# Nanobody design against a Microbispora ATPase domain

A leucine on a short loop, between a strand and a helix, marks this site on a histidine kinase/HSP90-like ATPase domain-containing protein from Microbispora. Two prolines and a methionine lie nearby, along with several acidic side chains.

Target sequence: MAMYRQDYPGLPEMVEIAAQHARAVLSAWGPAQAETAEQIVRALAEDALTRTAPESLFTLTTCINPTEVSFEVCDPGVLVDGRGPTSALAEVSRLADTCGTRRGRDGSGHVSWAGLRLPLDLDGQEQALAAKGGQA

Starting nanobody (VHH): QVQLQESGGGLVQPGGSLRLSCAASGSISSFNVMGWYRQTPGNQRELVATILSNGRAYYADSLKGRFTISRENAENTVYLQMNSLKPEDTAIYYCKYSEYRGGIILGEYWGQGTQVTVSS

Predicted structure:
């Protein structure tokens, strides 16, 4: 299992960077999975932006194993002037196999998450991942 | 209220280097975000790198290690150092400037673009 954790300031530009990170993480599973992961994380980050001031951070945690990937976005949970609610989580619900939200610890903060099942027939992808370190 | 002037593009051989510059003028806020995007024909602009006025930089994952963004706040100028250039880096490179108050976008501005061509 691999885990990636990235912090981003509450800026619209960071949504695209977070989405591209998700695409890169899922590239070994093929372009359809990478694109779906990118779209899910873009939507999670867009939602998190509504509660993350430019001076604050939201955090993307990506956990991946042979059968699934999960994305979790944690933000401060404080509505930011000029950033109203979005329908981004409806997009996550459409794209992900599982998704949800919860409050952070002690009732502060906000967490949105999504799970995506990976193709069960991963032998070739696992071999490709094991061999990729030295590929020129 | 903000004008951007890009420079530094041109023709370079594979493996070469270029340094792009973008100077911002006009009503510059103390908190702003500047960055570089690139566009190939038939495709959308893609983010290359962004840098905050406090100097923190963020890069597109696919470009890590070859490109470095930096800024000179006294001159309101950002730079993109591009090393180990490949033909696929051929694109028009655009500078972007954004400024915020809280979540409110006070301004969002683009440069005219500078061509980078990498060919053998």
């Amino acid at each position: 299992m691999a885990m990636y954790r990235q912090d981003y300031p509450g800026l619209p530009e960071m949504v695209e960077i977070a989405a591209q990170h998700a695409r890169a993480v899922l590239s070994a599973w093929g372009p359809a999975q990478a694109e779906t992961a990118e779209q899910i994380v873009r939507a999670l980050a867009e939602d998190a932006l509504t509660r993350t001031a430019p001076e604050s951070l939201f955090t993307l945690t990506t956990c991946i194993n042979p059968t699934e990937v999960s994305f979790e976005v944690c933000d401060p949970g404080v509505l930011v002037d000029g950033r109203g609610p979005t329908s981004a989580l409806a997009e996550v619900s459409r794209l992900a196999d599982t998704c949800g939200t919860r409050r952070g610890r002690d009732g502060s903060g906000h967490v949105s998450w999504a799970g995506l099942r990976l193709p069960l027939d991963l032998d070739g992808q696992e071999q490709a991942l094991a061999a990729k370190g030295g590929q020129a | 209220q903000v004008q951007l002037q890009e420079s530094g593009g041109g023709l370079v051989q594979p493996g070469g280097s270029l340094r792009l510059s973008c100077a911002a003028s006009g009503s510059i806020s103390s908190f702003n975000v500047m960055g570089w995007y690139r566009q190939t024909p038939g495709n959308q602009r893609e983010l290359v790198a962004t840098i905050l006025s406090n100097g923190r930089a963020y890069y597109a994952d696919s470009l890590k290690g070859r490109f470095t963004i930096s800024r000179e706040n006294a001159e309101n100028t950002v730079y993109l150092q591009m090393n180990s250039l490949k033909p696929e880096d051929t694109a028009i490179y655009y500078c972007k400037y954004s400024e915020y108050r809280g979540g409110i976008i006070l301004g969002e501005y683009w440069g005219q673009g500078t061509q980078v061509t990498v060919s053998s």

Residues are numbered sequentially along each chain, without an antibody numbering scheme. All structures and binding effects were computed, and none was measured. Each design was compared with the parent sequence, meaning the best design up to that point.

At the start, the nanobody's F31, V33, L52 and Y100 surrounded the target's loop leucine, L11. Binder T50 and Y58 packed on target M14, while the framework reached along the helix to I17, H21 and A24. In CDR3, S98 and Y100 hydrogen-bonded to target E13, and G103 made a backbone hydrogen bond with target D81.

## 1. V33S

V33S in CDR1 was predicted to weaken binding greatly. Valine had packed against target L11, whereas the serine variant could not be placed reliably on the target. A small polar side chain probably covered the leucine poorly. The starting sequence remained the parent.

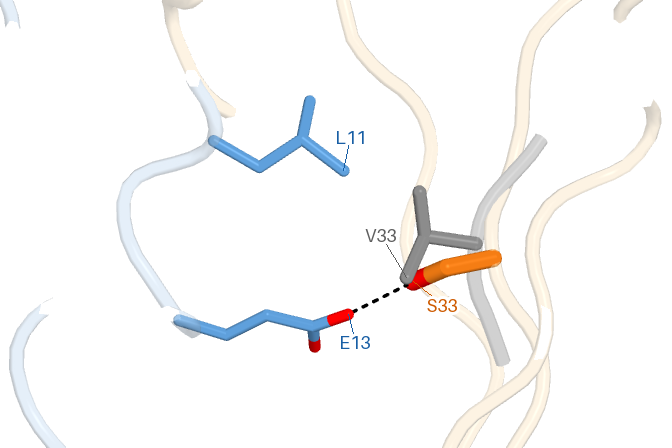
V33S near target L11 and E13, with the old side chain in gray, the new one in orange and target residues in blue. Dashes in these pictures mark polar contacts in a single prediction; the discussion ignores those that don't recur across predictions.

## 2. G102I

G102I in CDR3 came out far behind in the prediction and was dropped. The glycine had only grazed target P54, V80, D81 and R83, and no dependable binding mode emerged with isoleucine. A branched side chain may have crowded this spot or restricted a backbone shape that glycine allows.

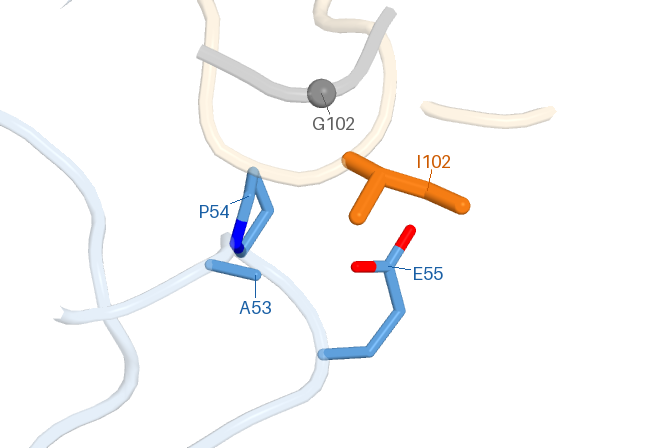
G102I overlaid on the parent's pose, near target A53, P54 and E55.

## 3. V33Y/Y58N

Together, V33Y and Y58N were predicted to strengthen binding, and this design became the parent sequence. Y33 kept valine's contact with target L11 and also packed on and hydrogen-bonded to E13. Tyrosine suits such neighbors, offering a ring to the leucine and a hydroxyl to the glutamate. In CDR2, the smaller N58 retained target P9 and M14 but no longer reached I17.

Elsewhere, binder R56 gained a contact with target L57, and Y100 left L11 and picked up P54 and a hydrogen bond to E55. F31 lost its contact with target P54, and S98 its hydrogen bond to E13. The gain could not be assigned to either mutation alone.

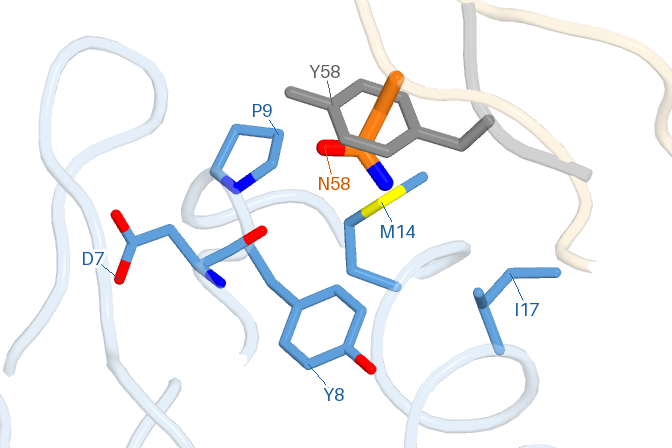
Y58N beside target D7, Y8, P9, M14 and I17.

## 4. L52M

L52M in CDR2 came out ahead in the prediction and was carried forward. Leucine had packed on target P9 and L11, while methionine packed on L11 and P54. Its longer, flexible side chain plausibly bridged the two target loops better while staying nonpolar. Later models of this sequence also showed M52 touching P9.

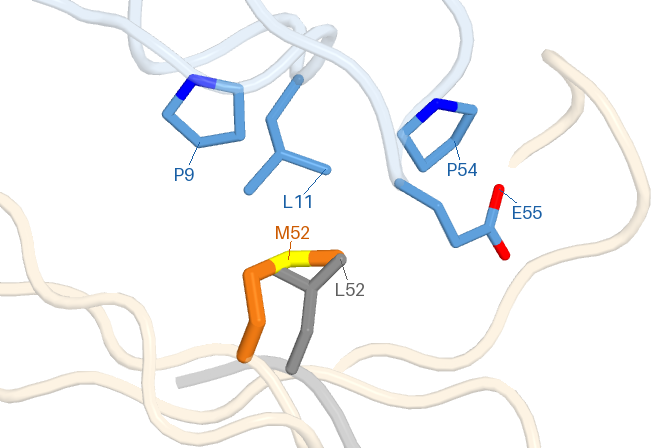
L52M among target P9, L11, P54 and E55.

## 5. Y33L/N58L

The prediction for Y33L/N58L was strongly deleterious, with no well-defined complex, so the parent was kept. In the parent, Y33 hydrogen-bonded to target E13, and N58 was now modelled with a hydrogen bond to the backbone of target D7 besides its packing on P9 and M14. Leucine side chains can make neither bond, so either loss could have mattered.

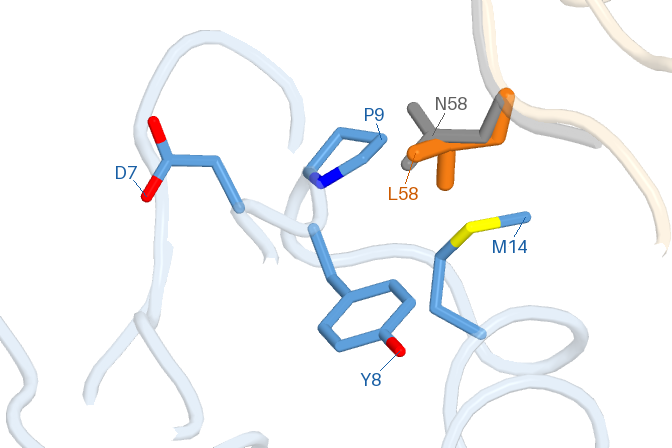
N58L superimposed on the parent's pose, beside target D7, Y8, P9 and M14.

## 6. Y100D

Y100D in CDR3 was predicted to destabilize the complex severely and was discarded. Tyrosine had rested on target P54 and E55 and hydrogen-bonded to the latter. The variant's placement was uncertain, but aspartate would remove the ring and bring a negative charge toward a glutamate, both likely penalties.

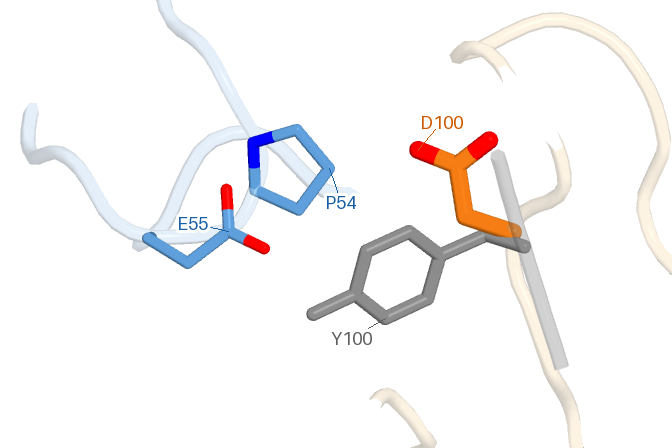
Y100D laid onto the parent's pose, next to target P54 and E55.

## 7. Y33N/I104F

Combining Y33N with I104F put the design far behind in the prediction, without a reliable pose, and neither was kept. Asparagine can form hydrogen bonds but probably lacked the size to span target L11 and E13 as tyrosine had. In CDR3, I104 had packed on target G82, where a phenylalanine ring might have been too bulky. The two effects could not be separated.

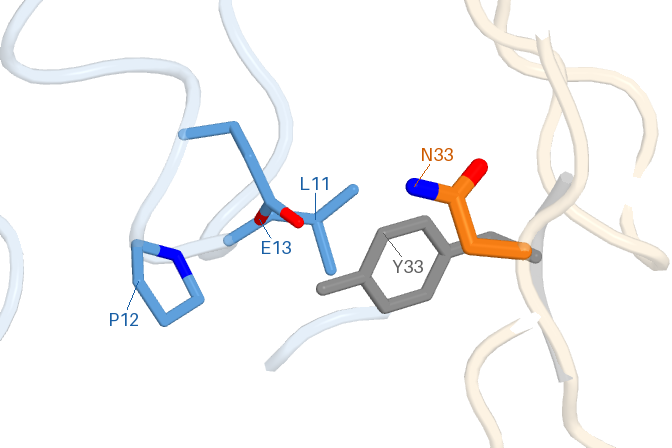
Y33N placed on the parent's pose, near target L11, P12 and E13.

## 8. I105T

I105T in CDR3 was predicted to be about neutral, and the parent stayed. Isoleucine had packed on target P12, whereas threonine made no consistent contact. The backbone hydrogen bond from binder G103 to target R83 also disappeared. Neither interaction appeared essential in this background.

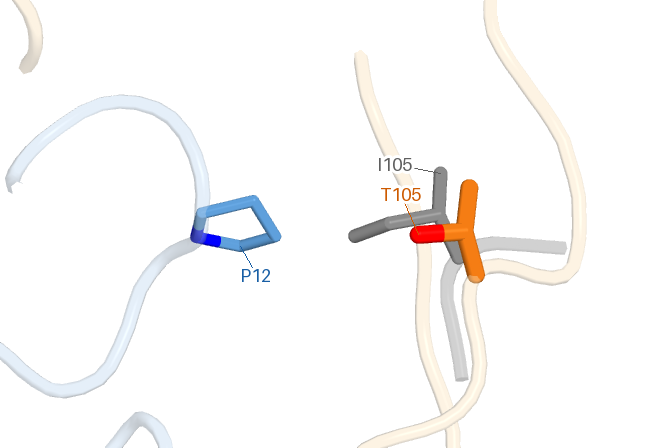
I105T beside target P12.

## 9. R56N

With R56N in CDR2, predicted binding weakened sharply, and the mutation was rejected. Arginine had packed against target L57, and the variant had no convincing docked arrangement. Asparagine may have been too short to reach the leucine. It also removed a positive charge near an acidic surface, although no salt bridge had been seen for R56.

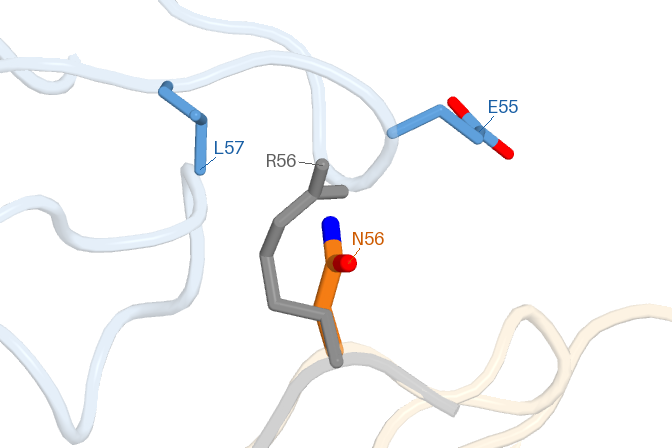
R56N overlaid on the parent's pose, near target E55 and L57.

## 10. G103N/I104R

G103N/I104R was predicted to be highly deleterious and was not retained. The backbone of G103 had hydrogen-bonded to target D81 and R83. N103 instead bonded to the backbone of target L49 and T50 and packed on V80. R104 lost isoleucine's contact with target G82 and found no lasting replacement, and binder N58 lost its bond to target D7. The CDR3 tip seemed to have shifted, with its new contacts failing to make up for the old ones, though either mutation could have been responsible.

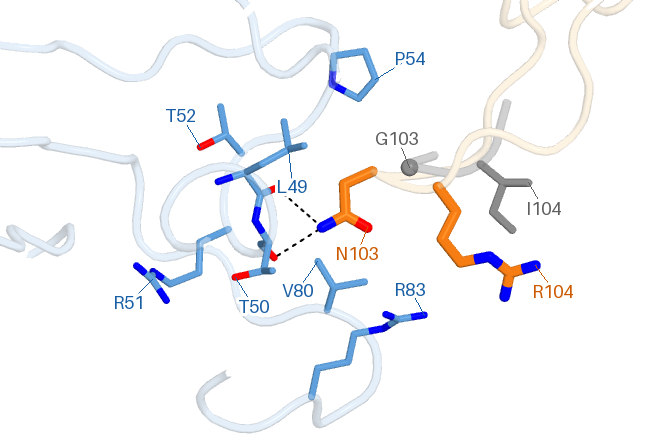
G103N/I104R with target L49, T50, R51, T52, P54, V80 and R83.

## 11. R56K/I105V

Predicted binding fell steeply with R56K/I105V, leaving the parent unchanged. The original side chains had packed on target L57 and P12, respectively, and the variant could not be positioned with confidence. Because position 105 had tolerated threonine, R56K was the likelier cause. If so, positive charge alone was insufficient, and arginine's reach or flat guanidinium group mattered.

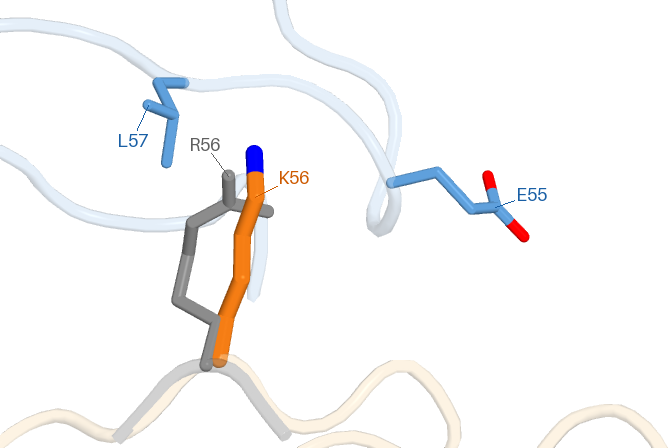
R56K superimposed on the parent's pose, near target E55 and L57.

## 12. Y59M

Y59M in CDR2 made essentially no difference to the prediction and was not adopted. Both tyrosine and methionine only brushed target I17, consistent with a position at the margin of the interface.

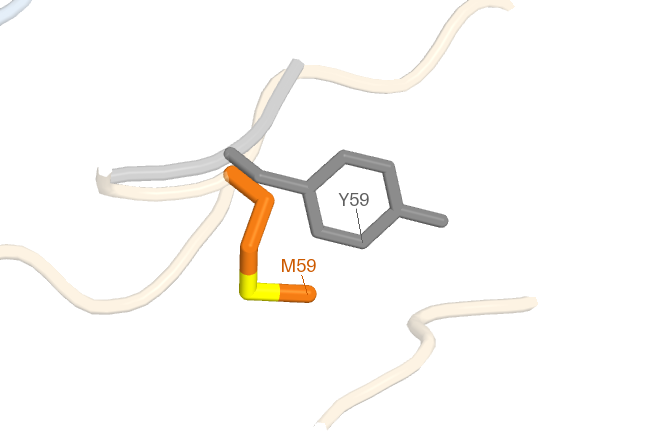
Y59M, with no target residue close enough to be drawn.

## 13. T50M

T50M in CDR2 was predicted to stabilize the complex and joined the parent sequence. Threonine had packed on target M14 alone, while methionine reached both M14 and E13. The longer nonpolar side chain probably filled more of the space against the start of the helix, enough to outweigh the loss of binder N58's contact with target P9.

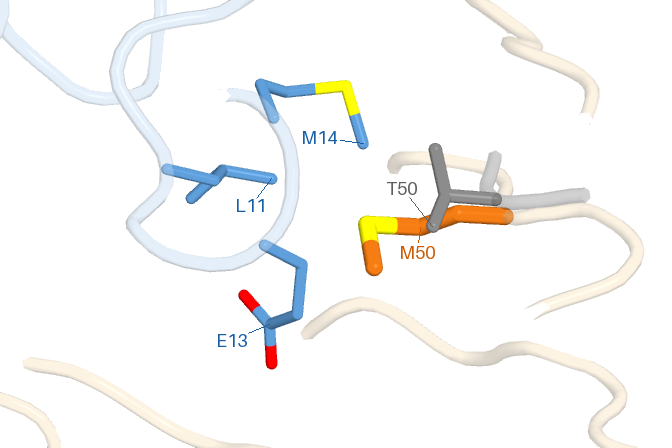
T50M near target L11, E13 and M14.

## 14. Y33R/M52Q

Y33R/M52Q came out far behind the new parent in the prediction and was set aside. Y33 had engaged target L11 and E13, and M52 had packed on P9, L11 and P54. Arginine might in principle pair with E13, but no reliable complex was obtained. Making both side chains more polar probably left the patch around L11 poorly covered.

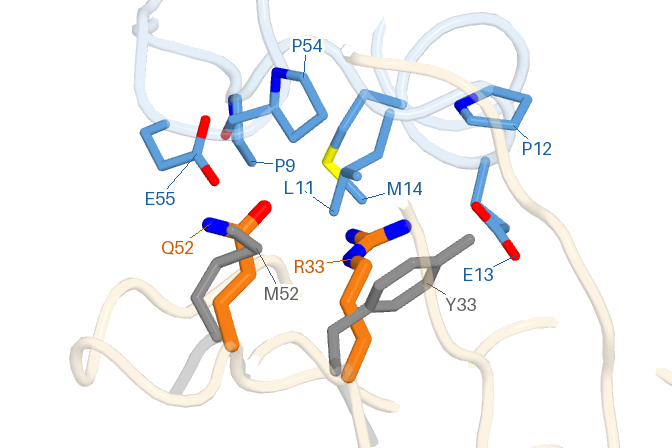
Y33R/M52Q laid onto the parent's pose, among target P9, L11, P12, E13, M14, P54 and E55.

## 15. Y33D/M52L

A large loss of binding was predicted for Y33D/M52L, which gave no settled pose and was dropped. Leucine at 52 had been compatible with earlier complexes, although less favorable than methionine, so suspicion fell mainly on Y33D. It removed the ring from target L11 and replaced a hydrogen-bond donor to E13 with a like charge.

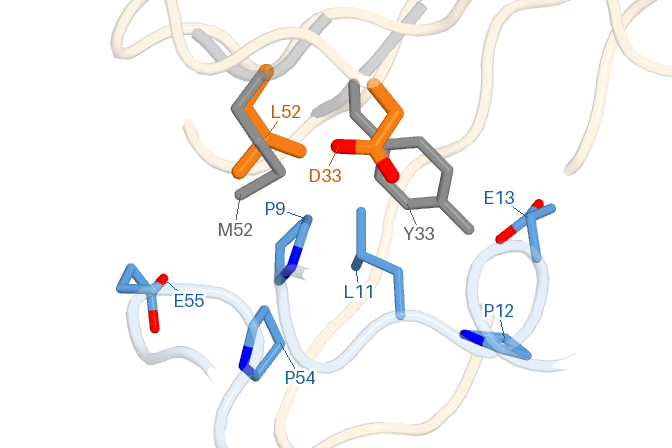
Y33D/M52L overlaid on the parent's pose, near target P9, L11, P12, E13, P54 and E55.

## 16. Y33V/I105E

Y33V/I105E was predicted to destabilize the complex greatly, so the parent was retained. No trustworthy pose emerged. Valine had packed on target L11 in the starting design but could not supply tyrosine's hydrogen bond to E13. Glutamate at 105 replaced a nonpolar contact with target P12 by a charge that might have been repelled by neighboring E13. Either change may have contributed.

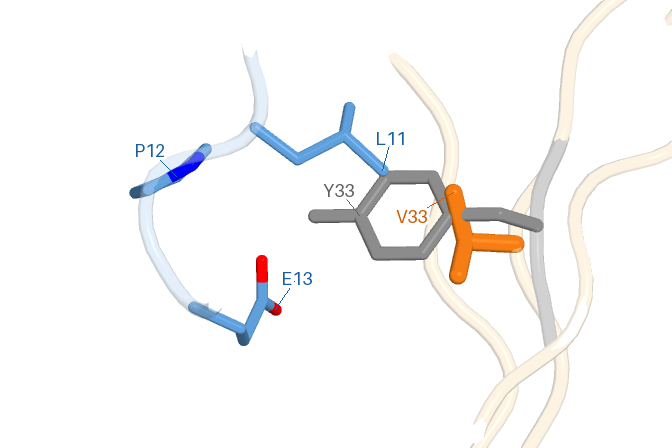
Y33V placed on the parent's pose, near target L11, P12 and E13.

## 17. I104V

I104V was roughly neutral in the prediction and was not carried forward. Isoleucine had packed on target G82, while the shorter valine only skimmed D81 and G82. Close packing by this side chain seemed to add little.

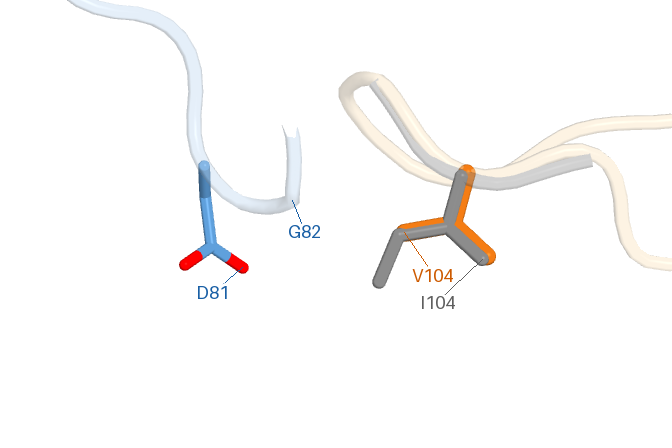
I104V beside target D81 and G82.

## The resulting design and what the target favors

The best design was V33Y/T50M/L52M/Y58N, from design 13. It came out far ahead of the starting nanobody in the prediction, with a confidently modelled interface.

Final sequence: QVQLQESGGGLVQPGGSLRLSCAASGSISSFNYMGWYRQTPGNQRELVAMIMSNGRANYADSLKGRFTISRENAENTVYLQMNSLKPEDTAIYYCKYSEYRGGIILGEYWGQGTQVTVSS

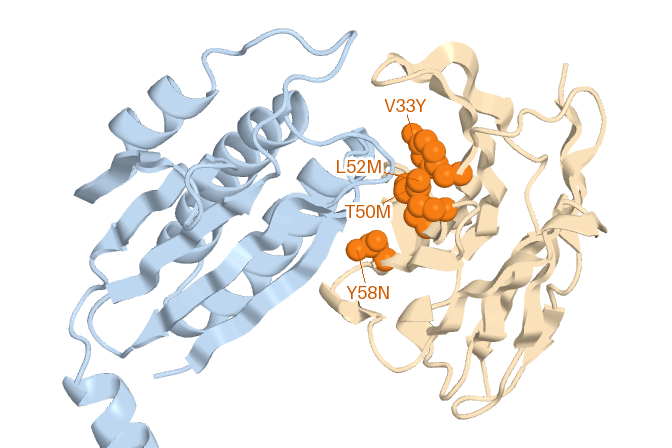
The final complex, with the target in pale blue, the binder in pale orange and side chains that differ from the start as orange spheres.

The predictions favored nonpolar cover for target P9, L11, M14 and P54, combined with hydrogen-bond donors for E13 and E55. Methionines at binder positions 50 and 52 each improved the computed result on their own. Tyrosines at 33 and 100 each combined packing with a hydrogen bond to a glutamate. Every design that replaced Y33 fared far worse in the prediction, though each also carried a second mutation.

Around this core, the models favored arginine at binder position 56, against target P9 and L57, and glycine at 102. They retained N58 and G103 for hydrogen bonds to the target backbone at D7 and D81, although neither was tested alone. Framework L47 and D61 contacted target I17 and H21. Binder K96 formed a salt bridge with target E13, while binder E108 placed a like charge close to it; neither was varied. Positions 59, 104 and 105 tolerated methionine, valine and threonine, respectively, without predicted gain.

Overall, the predictions argued against small or polar replacements around target L11, new acidic side chains facing E13 or E55, shortening binder R56, and adding bulk to the glycines at the tip of CDR3.